Student: The target is the head completion protein gp16 from an unclassified Caudoviricetes phage, possibly just one domain of it.

Target: MYEEFPDVITFQSYVEQSNGEGGKTYKWVDEFTAAAHVQPISQEEYYKAQQLQTPIGYNIYTPYDDRIDKKMRVIYRGKIVTFIGDPVDLSGLQEITRIKGKEDGAYVG

Starting nanobody: EVQLVESGGGLVQPGGSLRLSCAASGRTDNIDQMGWYRQAPGKGRELVAGIIVIVGFKGYADSVKGRFTISRDNAKNTLYLQMNSLRPEDTAVYYCAFEILDLSSTDFPNEYYWGQGTLVTVSS

Modelled complex:
Amino acid sequence: MYEEFPDVITFQSYVEQSNGEGGKTYKWVDEFTAAAHVQPISQEEYYKAQQLQTPIGYNIYTPYDDRIDKKMRVIYRGKIVTFIGDPVDLSGLQEITRIKGKEDGAYVG
Amino acid sequence: EVQLVESGGGLVQPGGSLRLSCAASGRTDNIDQMGWYRQAPGKGRELVAGIIVIVGFKGYADSVKGRFTISRDNAKNTLYLQMNSLRPEDTAVYYCAFEILDLSSTDFPNEYYWGQGTLVTVSS
């Protein structure tokens, strides 16, 4: 078991649902879970974000996985976290992916 | 602003060793990753070794695994590259680079800082 990835996160995709009436609906479905290190911004920056009424930012580090796509979202400890930009293969080594995210509400499963 | 200064380059025979240093000054809080890159004449710049700070991961290009060791001295804000069993194809200008989080905006952009490079020549 690994100290550098003490957290568990779930990646969700927004999936089209056919309603059979010519319209389309969409819902978020779980794709997979992963070990992660979820680091919120520093305490100092956390207070700035709260004072400015902006969403709390996160750096999420997880083992490299080419399924990860910015169109997904992350569920972490009952919170919805959306991507800020593309996931990054740190140093290009296909070992660790960094995801920048922002809190986007509570997840009600 | 961050300034990076590399040192330790030089001329060495094949099979020899060198230790590169990269001294960082200025604002060095919130470092996300650190690395050594190299650029041989007429080639693009390539990663040699990197440290992903928050998780303590050290990674190496396949061409240097087992020969090079990256390390840091947090007390002195210095990044090192120990290069052993040097080969002529390791000849290049070596650059250190730091990626530092800029937390002044909600997008949390990363800022990249590069040194000016130190030349390593491996030749008989």
């Amino acid at each position: 078991m690994y100290e550098e990835f003490p957290d568990v996160i779930t990646f969700q995709s927004y999936v089209e649902q056919s309603n059979g009436e010519g319209g389309k609906t969409y819902k978020w479905v779980d794709e997979f879970t992963a070990a992660a290190h979820v680091q919120p911004i520093s305490q100092e920056e956390y207070y700035k974000a709260q004072q400015l009424q902006t969403p709390i930012g996160y750096n999420i580090y997880t083992p490299y996985d080419d399924r990860i796509d910015k169109k997904m979202r992350v569920i972490y400890r009952g919170k919805i976290v959306t991507f800020i930009g593309d996931p990054v293969d740190l140093s290009g080594l296909q070992e660790i992916t960094r995801i920048k995210g922002k809190e986007d509400g509570a997840y009600v499963g | 602003e961050v300034q990076l200064v590399e040192s330790g380059g030089g001329l060495v025979q094949p099979g020899g060793s060198l230790r590169l240093s990269c001294a960082a000054s200025g604002r060095t809080d919130n470092i996300d990753q650190m690395g050594w890159y190299r650029q041989a004449p007429g080639k693009g710049r390539e990663l040699v070794a990197g440290i992903i700070v928050i998780v303590g991961f050290k990674g190496y290009a396949d061409s240097v695994k087992g020969r090079f060791t990256i390390s840091r001295d947090n007390a002195k804000n210095t990044l090192y590259l120990q290069m052993n069993s040097l080969r002529p194809e390791d000849t290049a200008v070596y650059y250190c680079a730091f990626e530092i989080l800029d937390l002044s905006s909600t997008d949390f952009p990363n800022e990249y800082y590069w040194g000016q490079g130190t030349l390593v020549t491996v030749s008989s």

Numbering is sequential along each chain, not by an antibody scheme. How does this design sit?

Tutor: All structures and outcomes here are predictions, with no binding measurements behind them. The binder lies across the target's strands and neighbouring loops. In CDR1, D32 hydrogen-bonds to target Y61 and forms a salt bridge with target R98. In CDR2, I52, I54, V55 and F57 cover a patch including target F5, H37, Y61, L90 and I96. From CDR3, F108 rests against target I41, G57 and I84, while framework L47 meets target S91 and L93.

Student: The first trial is L101->N, in CDR3. Is that swap neutral for binding?

Tutor: Yes, it is predicted to be neutral. The leucine only grazes target N59 and K100, whereas asparagine touches target I41 and hydrogen-bonds to K100. The new bond may merely repay the cost of taking a polar group out of water. The starting design remains the running best.

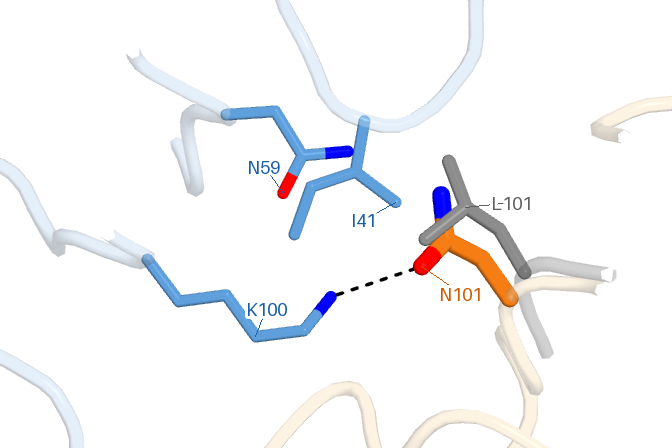
L101->N near target I41, N59 and K100, with the old side chain gray, the new one orange and target residues blue. In every panel, a dashed line is a polar contact in that particular model; the text counts only contacts that most of the models share.

Student: Do Q33->K in CDR1, with S105->L and F108->W in CDR3, push affinity up or down?

Tutor: Up, in the prediction, making this the running best. Binder position 33 trades a hydrogen bond to target S91 for one to the backbone of target L90. L105 finds the hydrophobic target I84, where serine had no lasting partner. W108 loses the phenylalanine's contacts and just brushes target K100. The pose shifts, and K100 loses binder N110 but gains a salt bridge and backbone bond with binder D102. No single swap can take the credit.

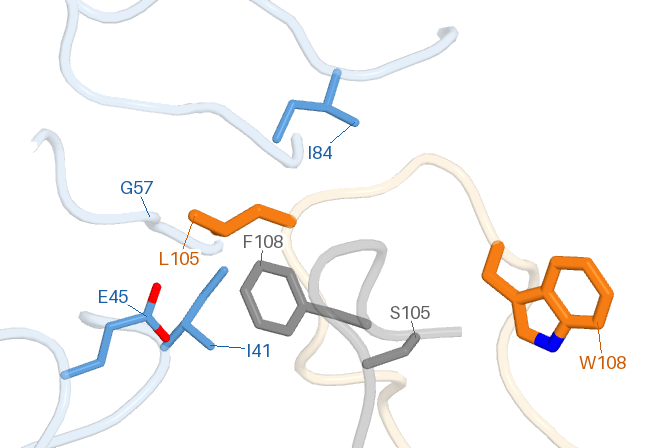
F108->W and S105->L near target I41, E45, G57 and I84, with the old binder laid onto the new pose.

Student: What is the effect of D102->Q in CDR3?

Tutor: Neutral, as modelled, so it is not kept. Glutamine gives up the salt bridge to target K100 but preserves the backbone hydrogen bond. Either that charge pair contributes little, or small rearrangements around CDR1 compensate.

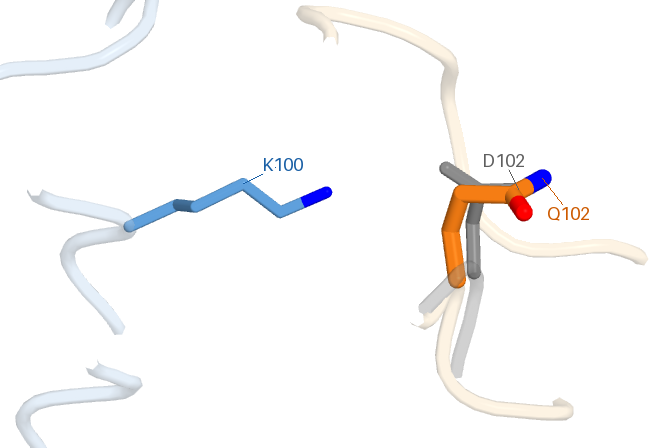
D102->Q beside target K100.

Student: Does I52->K in CDR2 weaken or strengthen the grip?

Tutor: It is predicted to weaken it greatly, and is dropped. Isoleucine nestles among target Y61, L90 and I96; with lysine, no reliable binding arrangement emerges. There are no new contacts to interpret, but burying a charge among those hydrophobic side chains is probably costly.

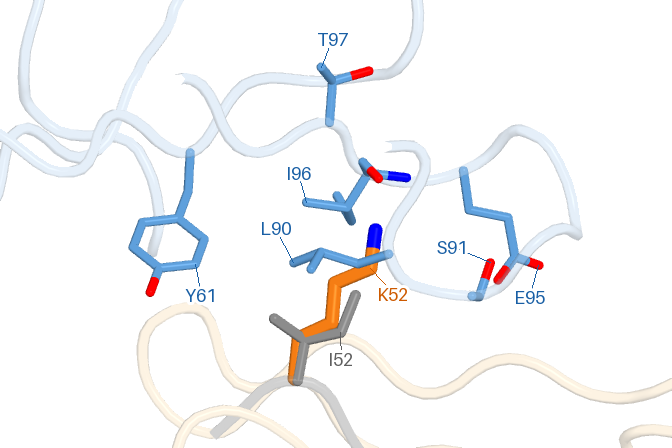
I52->K laid onto the earlier pose, among target Y61, L90, S91, E95, I96 and T97.

Student: What is the expected effect of T106->V in CDR3?

Tutor: Essentially none is expected, and threonine stays. Both residues form a backbone hydrogen bond with target K100. Valine has a similar shape but no hydroxyl, so that group appears dispensable.

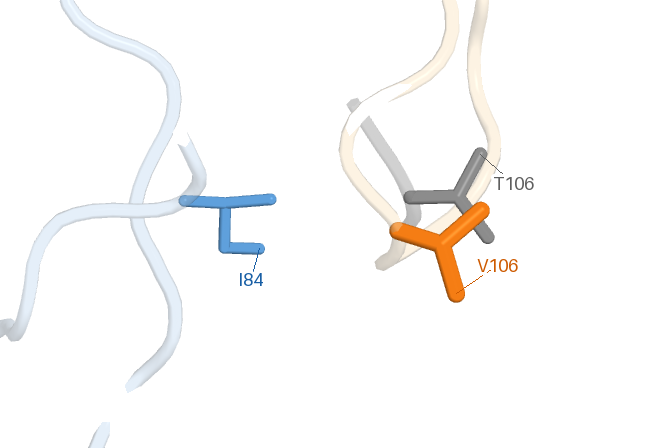
T106->V near target I84.

Student: Does D107->E, next along the loop, make the association less stable?

Tutor: No, predicted stability is about the same. The longer acid still touches target I84 and also reaches G85, while binder L105 picks up target G57. These additions bring no evident benefit, and aspartate stays.

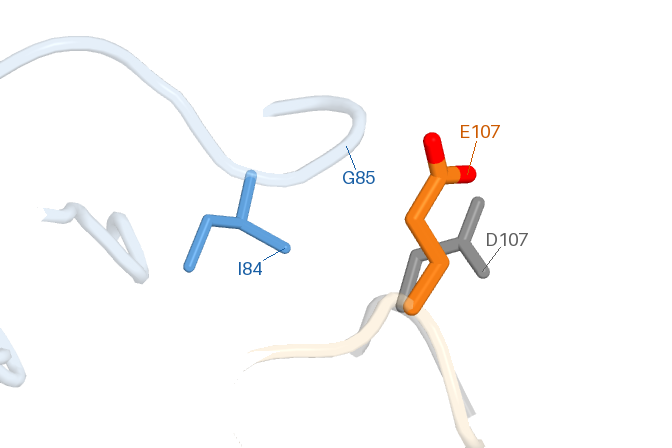
D107->E beside target I84 and G85.

Student: Is D32->E in CDR1 a neutral change?

Tutor: No, it is predicted to be beneficial and becomes the running best. Glutamate keeps the hydrogen bond to target Y61 and the salt bridge to R98, and now leans against target L90. Binder K33 adds a bond to the backbone of target S91, although binder E99 loses its bridge to R98. The extra methylene plausibly lets the acid satisfy its polar partners while covering some hydrophobic surface.

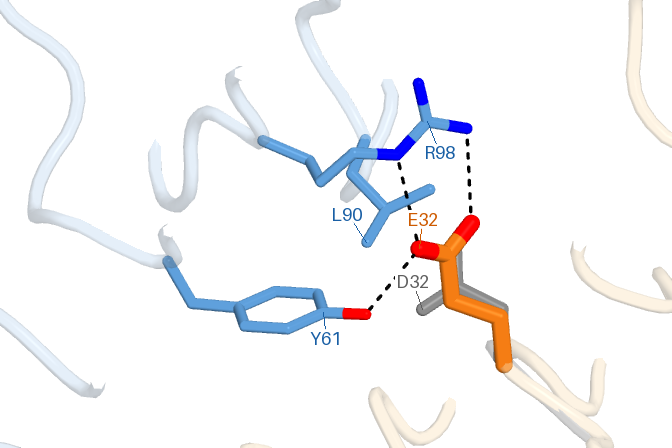
D32->E among target Y61, L90 and R98.

Student: Does L103->Y in CDR3 move affinity up or down?

Tutor: Neither direction, the prediction suggests. Tyrosine retains the leucine's contact with target I41 and extends to S42, while binder L101 slips off target N59. There seems to be room for a ring but no reward, so leucine stays.

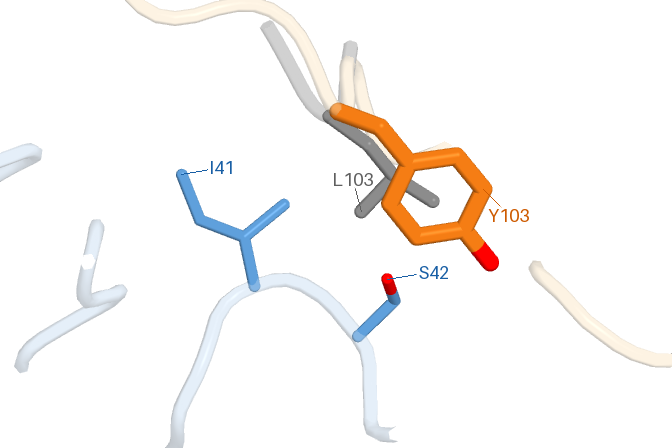
L103->Y beside target I41 and S42.

Student: What is the effect of E32->N together with L103->N and N110->Q in CDR3?

Tutor: Strongly negative in the prediction, so none is kept. Binder N32 still hydrogen-bonds to target Y61 but loses the R98 salt bridge and the L90 contact. N103 still touches target I41, and Q110 merely touches R98 where asparagine had a hydrogen bond. Binder E99 regains its bridge to R98, evidently not enough. Losing the acid at 32 is a plausible cause, but this trial cannot isolate it.

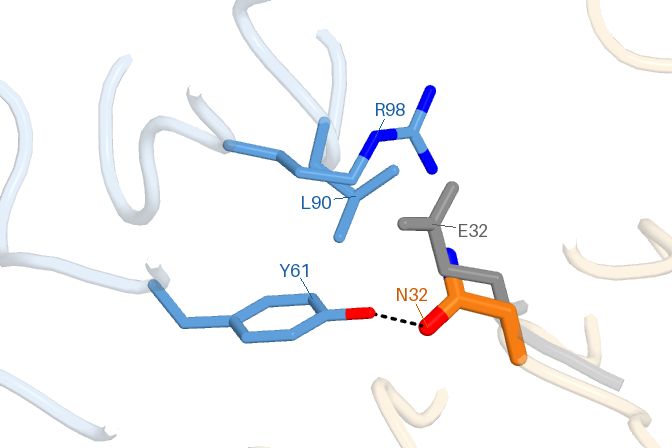
E32->N among target Y61, L90 and R98.

Student: Does L103->I weaken or strengthen the grip?

Tutor: Neither; the modelled grip is essentially unchanged. Isoleucine meets target I41 just as leucine does, and binder I52 regains a contact with target Y61. Side-chain branching seems unimportant here, and the running best stands.

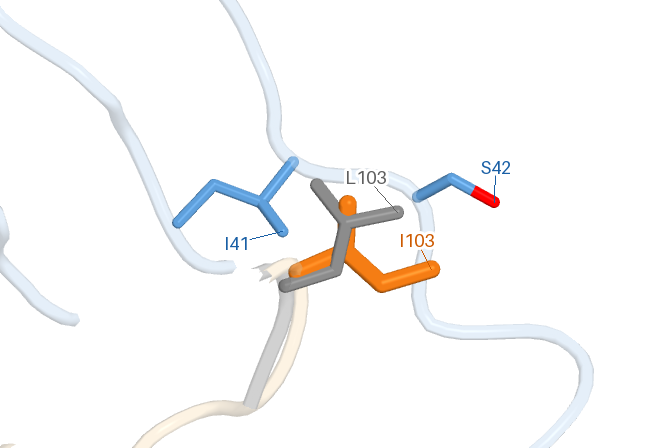
L103->I beside target I41 and S42.

Student: What should I expect from F57->H in CDR2?

Tutor: It is expected to enhance binding, and is carried forward. Like phenylalanine, histidine lies against target E95 and I96, but it also hydrogen-bonds to E95. A polar ring probably suits this boundary between an acid and a hydrophobic residue because it can serve both.

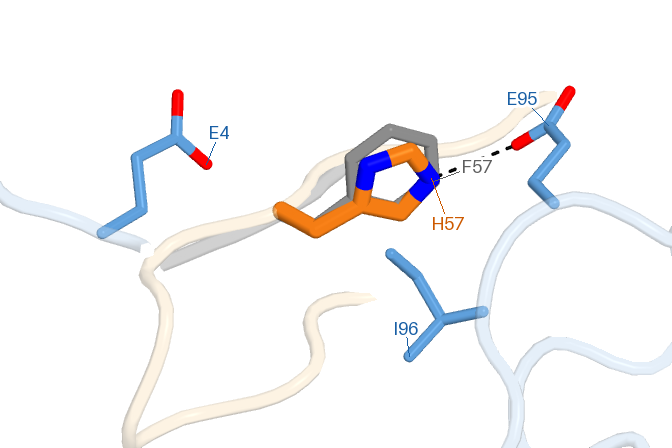
F57->H near target E4, E95 and I96.

Student: Does E32->K make the association less stable?

Tutor: Yes, far less stable by prediction, so glutamate stays. Lysine loses the salt bridge to target R98, the hydrogen bond to Y61 and the contact with L90, and only skims Y61. Binder K33 also loses its bond to target S91. A positive charge facing arginine is probably repelled, which fits the poor showing of the trial containing uncharged N32.

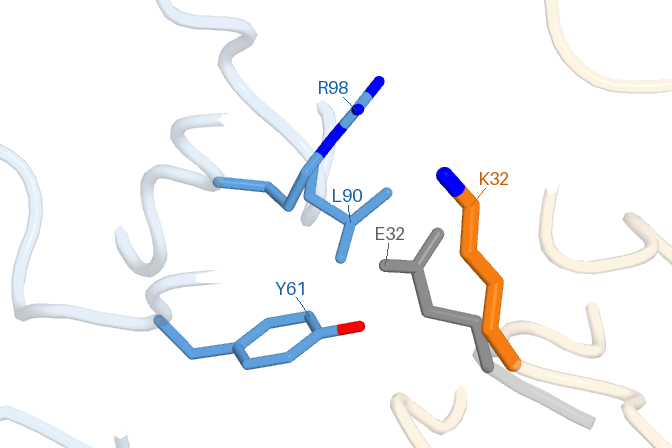
E32->K among target Y61, L90 and R98.

Student: Is K33->R neutral for binding?

Tutor: Yes, neutral as computed, and lysine stays. Arginine makes the same hydrogen bonds to the backbone of target L90 and S91, with some added contact against L90. Either long, positive donor seems able to satisfy this loop.

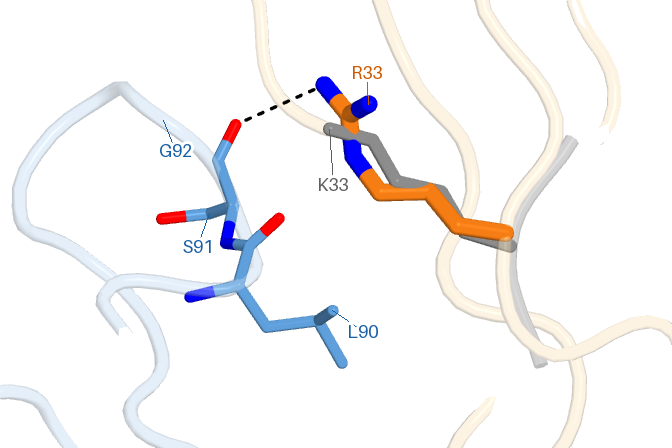
K33->R beside target L90, S91 and G92.

Student: Do I54->H and G59->M in CDR2, with L105->V, push affinity up or down?

Tutor: Sharply down in the prediction, and all are discarded. Binder H54 gains a hydrogen bond to target Q39 but loses H37. M59 presses against target S91 and E95, where glycine hardly touched the target. V105 exchanges target P55 and I84 for G57 and K102. Binder K33 and I52 both lose target S91, so methionine may be crowding that loop, though any of the swaps could be responsible.

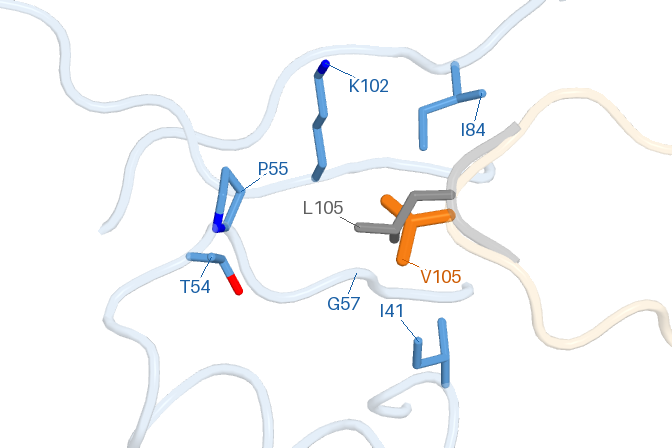
L105->V near target I41, T54, P55, G57, I84 and K102.

Student: What does I54->V do?

Tutor: Nothing appreciable, by prediction. The shorter valine keeps target H37 and Y61 but no longer reaches Q39, and binder L105 loses target P55. The Q39 contact therefore looks expendable. Isoleucine is retained.

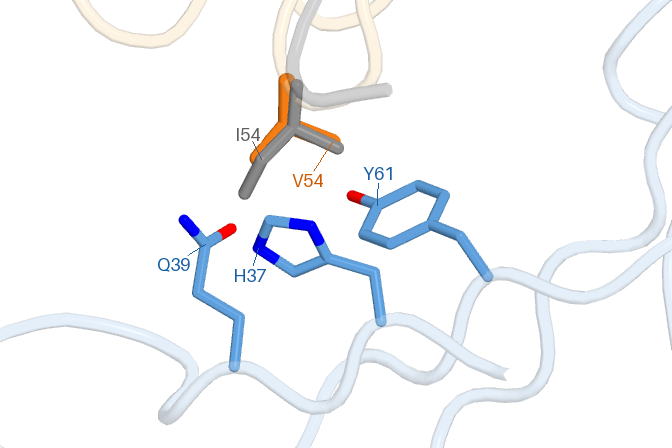
I54->V beside target H37, Q39 and Y61.

Student: Do I54->L, G56->S and L103->V together weaken or strengthen the grip?

Tutor: Neither, as modelled, so the running best is unchanged. Binder L54 keeps target H37, Q39 and Y61. In CDR2, S56 has no persistent partner where glycine grazed target E4. V103 touches target I41, which leucine only brushes in the running best. This fits the earlier tolerance for similar hydrophobic residues at 54 and 103.

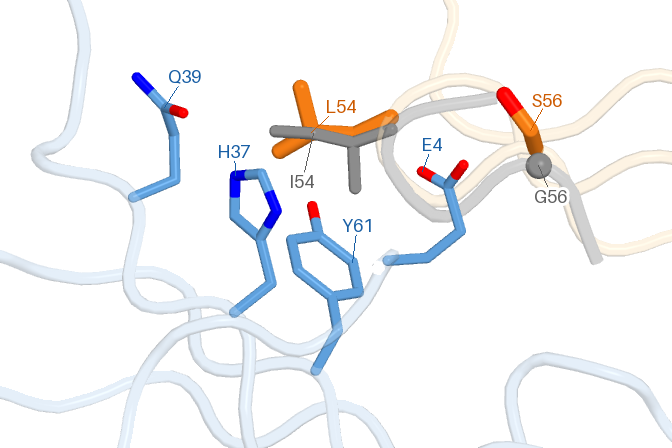
I54->L and G56->S near target E4, H37, Q39 and Y61.

Student: What is the expected effect of K33->Y with S104->Q and L105->E in CDR3?

Tutor: They are expected to diminish binding greatly, and are not kept. Binder Y33 rests against target S91 without lysine's bonds to the L90 and S91 backbone. Q104 loses serine's backbone bond to target K100, as does the unchanged binder D102. E105 leaves target P55 and I84, a nonpolar surface unlikely to suit an acid. Both CDR1 and CDR3 lose holds, so the blame cannot be divided.

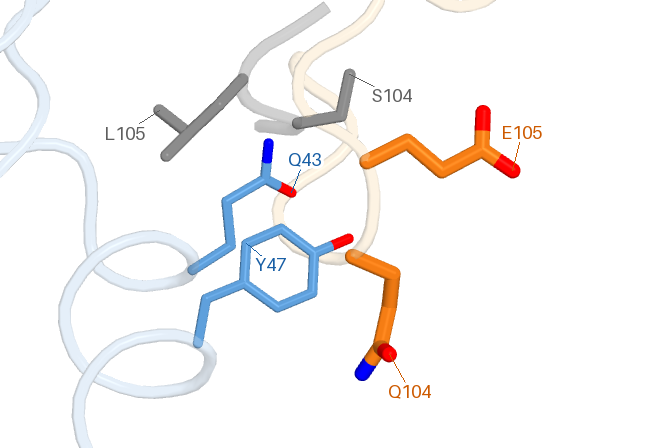
L105->E and S104->Q near target Q43 and Y47, with the old binder laid onto the new pose.

Student: Do V55->L in CDR2, with T106->P and E111->N in CDR3, make the association less stable?

Tutor: No, it is predicted to become more stable, giving a new running best. Binder L55 keeps target F5, H37 and Y61 and trades E4 for I96, a more natural partner for leucine. P106 gives up the backbone bond to target K100 and settles against target Y46. Neither residue at 111 makes lasting contact. Binder D102 and S104 also release K100, while L103 and L105 form backbone bonds with target Q43, and E32 adds a hydrogen bond to target N59. Proline may reshape the loop and leucine may fill its patch better, but neither effect is isolated.

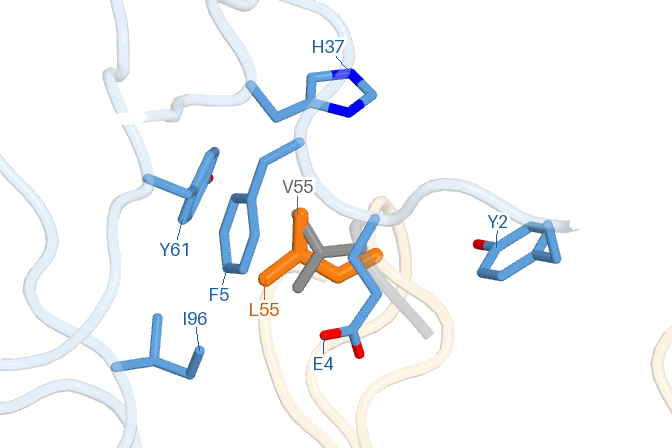
V55->L among target Y2, E4, F5, H37, Y61 and I96.

Student: Which design is best overall?

Tutor: That last one, with a confidently modelled interface and predicted binding far better than the start. It carries D32->E, Q33->K, V55->L, F57->H, S105->L, T106->P, F108->W and E111->N.

Final nanobody: EVQLVESGGGLVQPGGSLRLSCAASGRTDNIEKMGWYRQAPGKGRELVAGIIVILGHKGYADSVKGRFTISRDNAKNTLYLQMNSLRPEDTAVYYCAFEILDLSLPDWPNNYYWGQGTLVTVSS

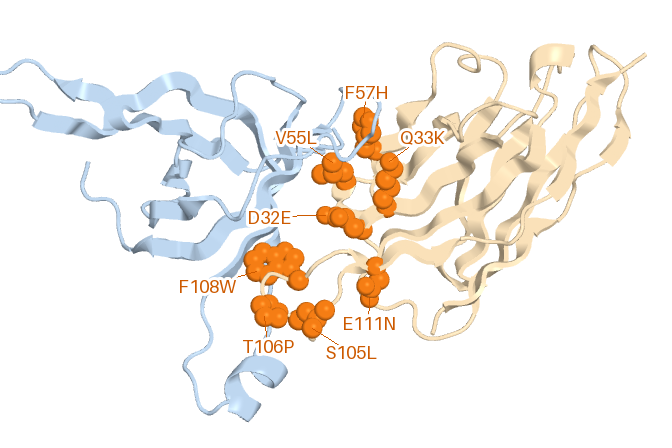
The final complex, with the target pale blue, the binder pale orange and side chains that differ from the start as orange spheres.

Student: What does this target want from a binder?

Tutor: In CDR1, the predictions favor an acid at 32, preferably glutamate, facing target R98 and Y61, and lysine or arginine at 33 for the backbone of target L90 and S91. In CDR2, they favor aliphatic side chains at 52, 54 and 55 over the patch around target Y61, and histidine at 57 beside target E95.

In CDR3, the best design has L103 and L105 bonding through the backbone to target Q43, P106 against target Y46, and D107 at target I84 and K100. Its W108 now spans target I41, Q43, G57, I84 and K100 and hydrogen-bonds to N59. Support for L105, P106 and W108, as for K33 and L55, comes from combined swaps.

The predictions argue most clearly against lysine at binder 32 or 52. Less certainly, they disfavor removing the charge at 32, losing the backbone bonds made by 33, adding bulk at 59, or putting an acid at 105. Extra contacts alone, as at 101, 103 and 107, bring no predicted gain.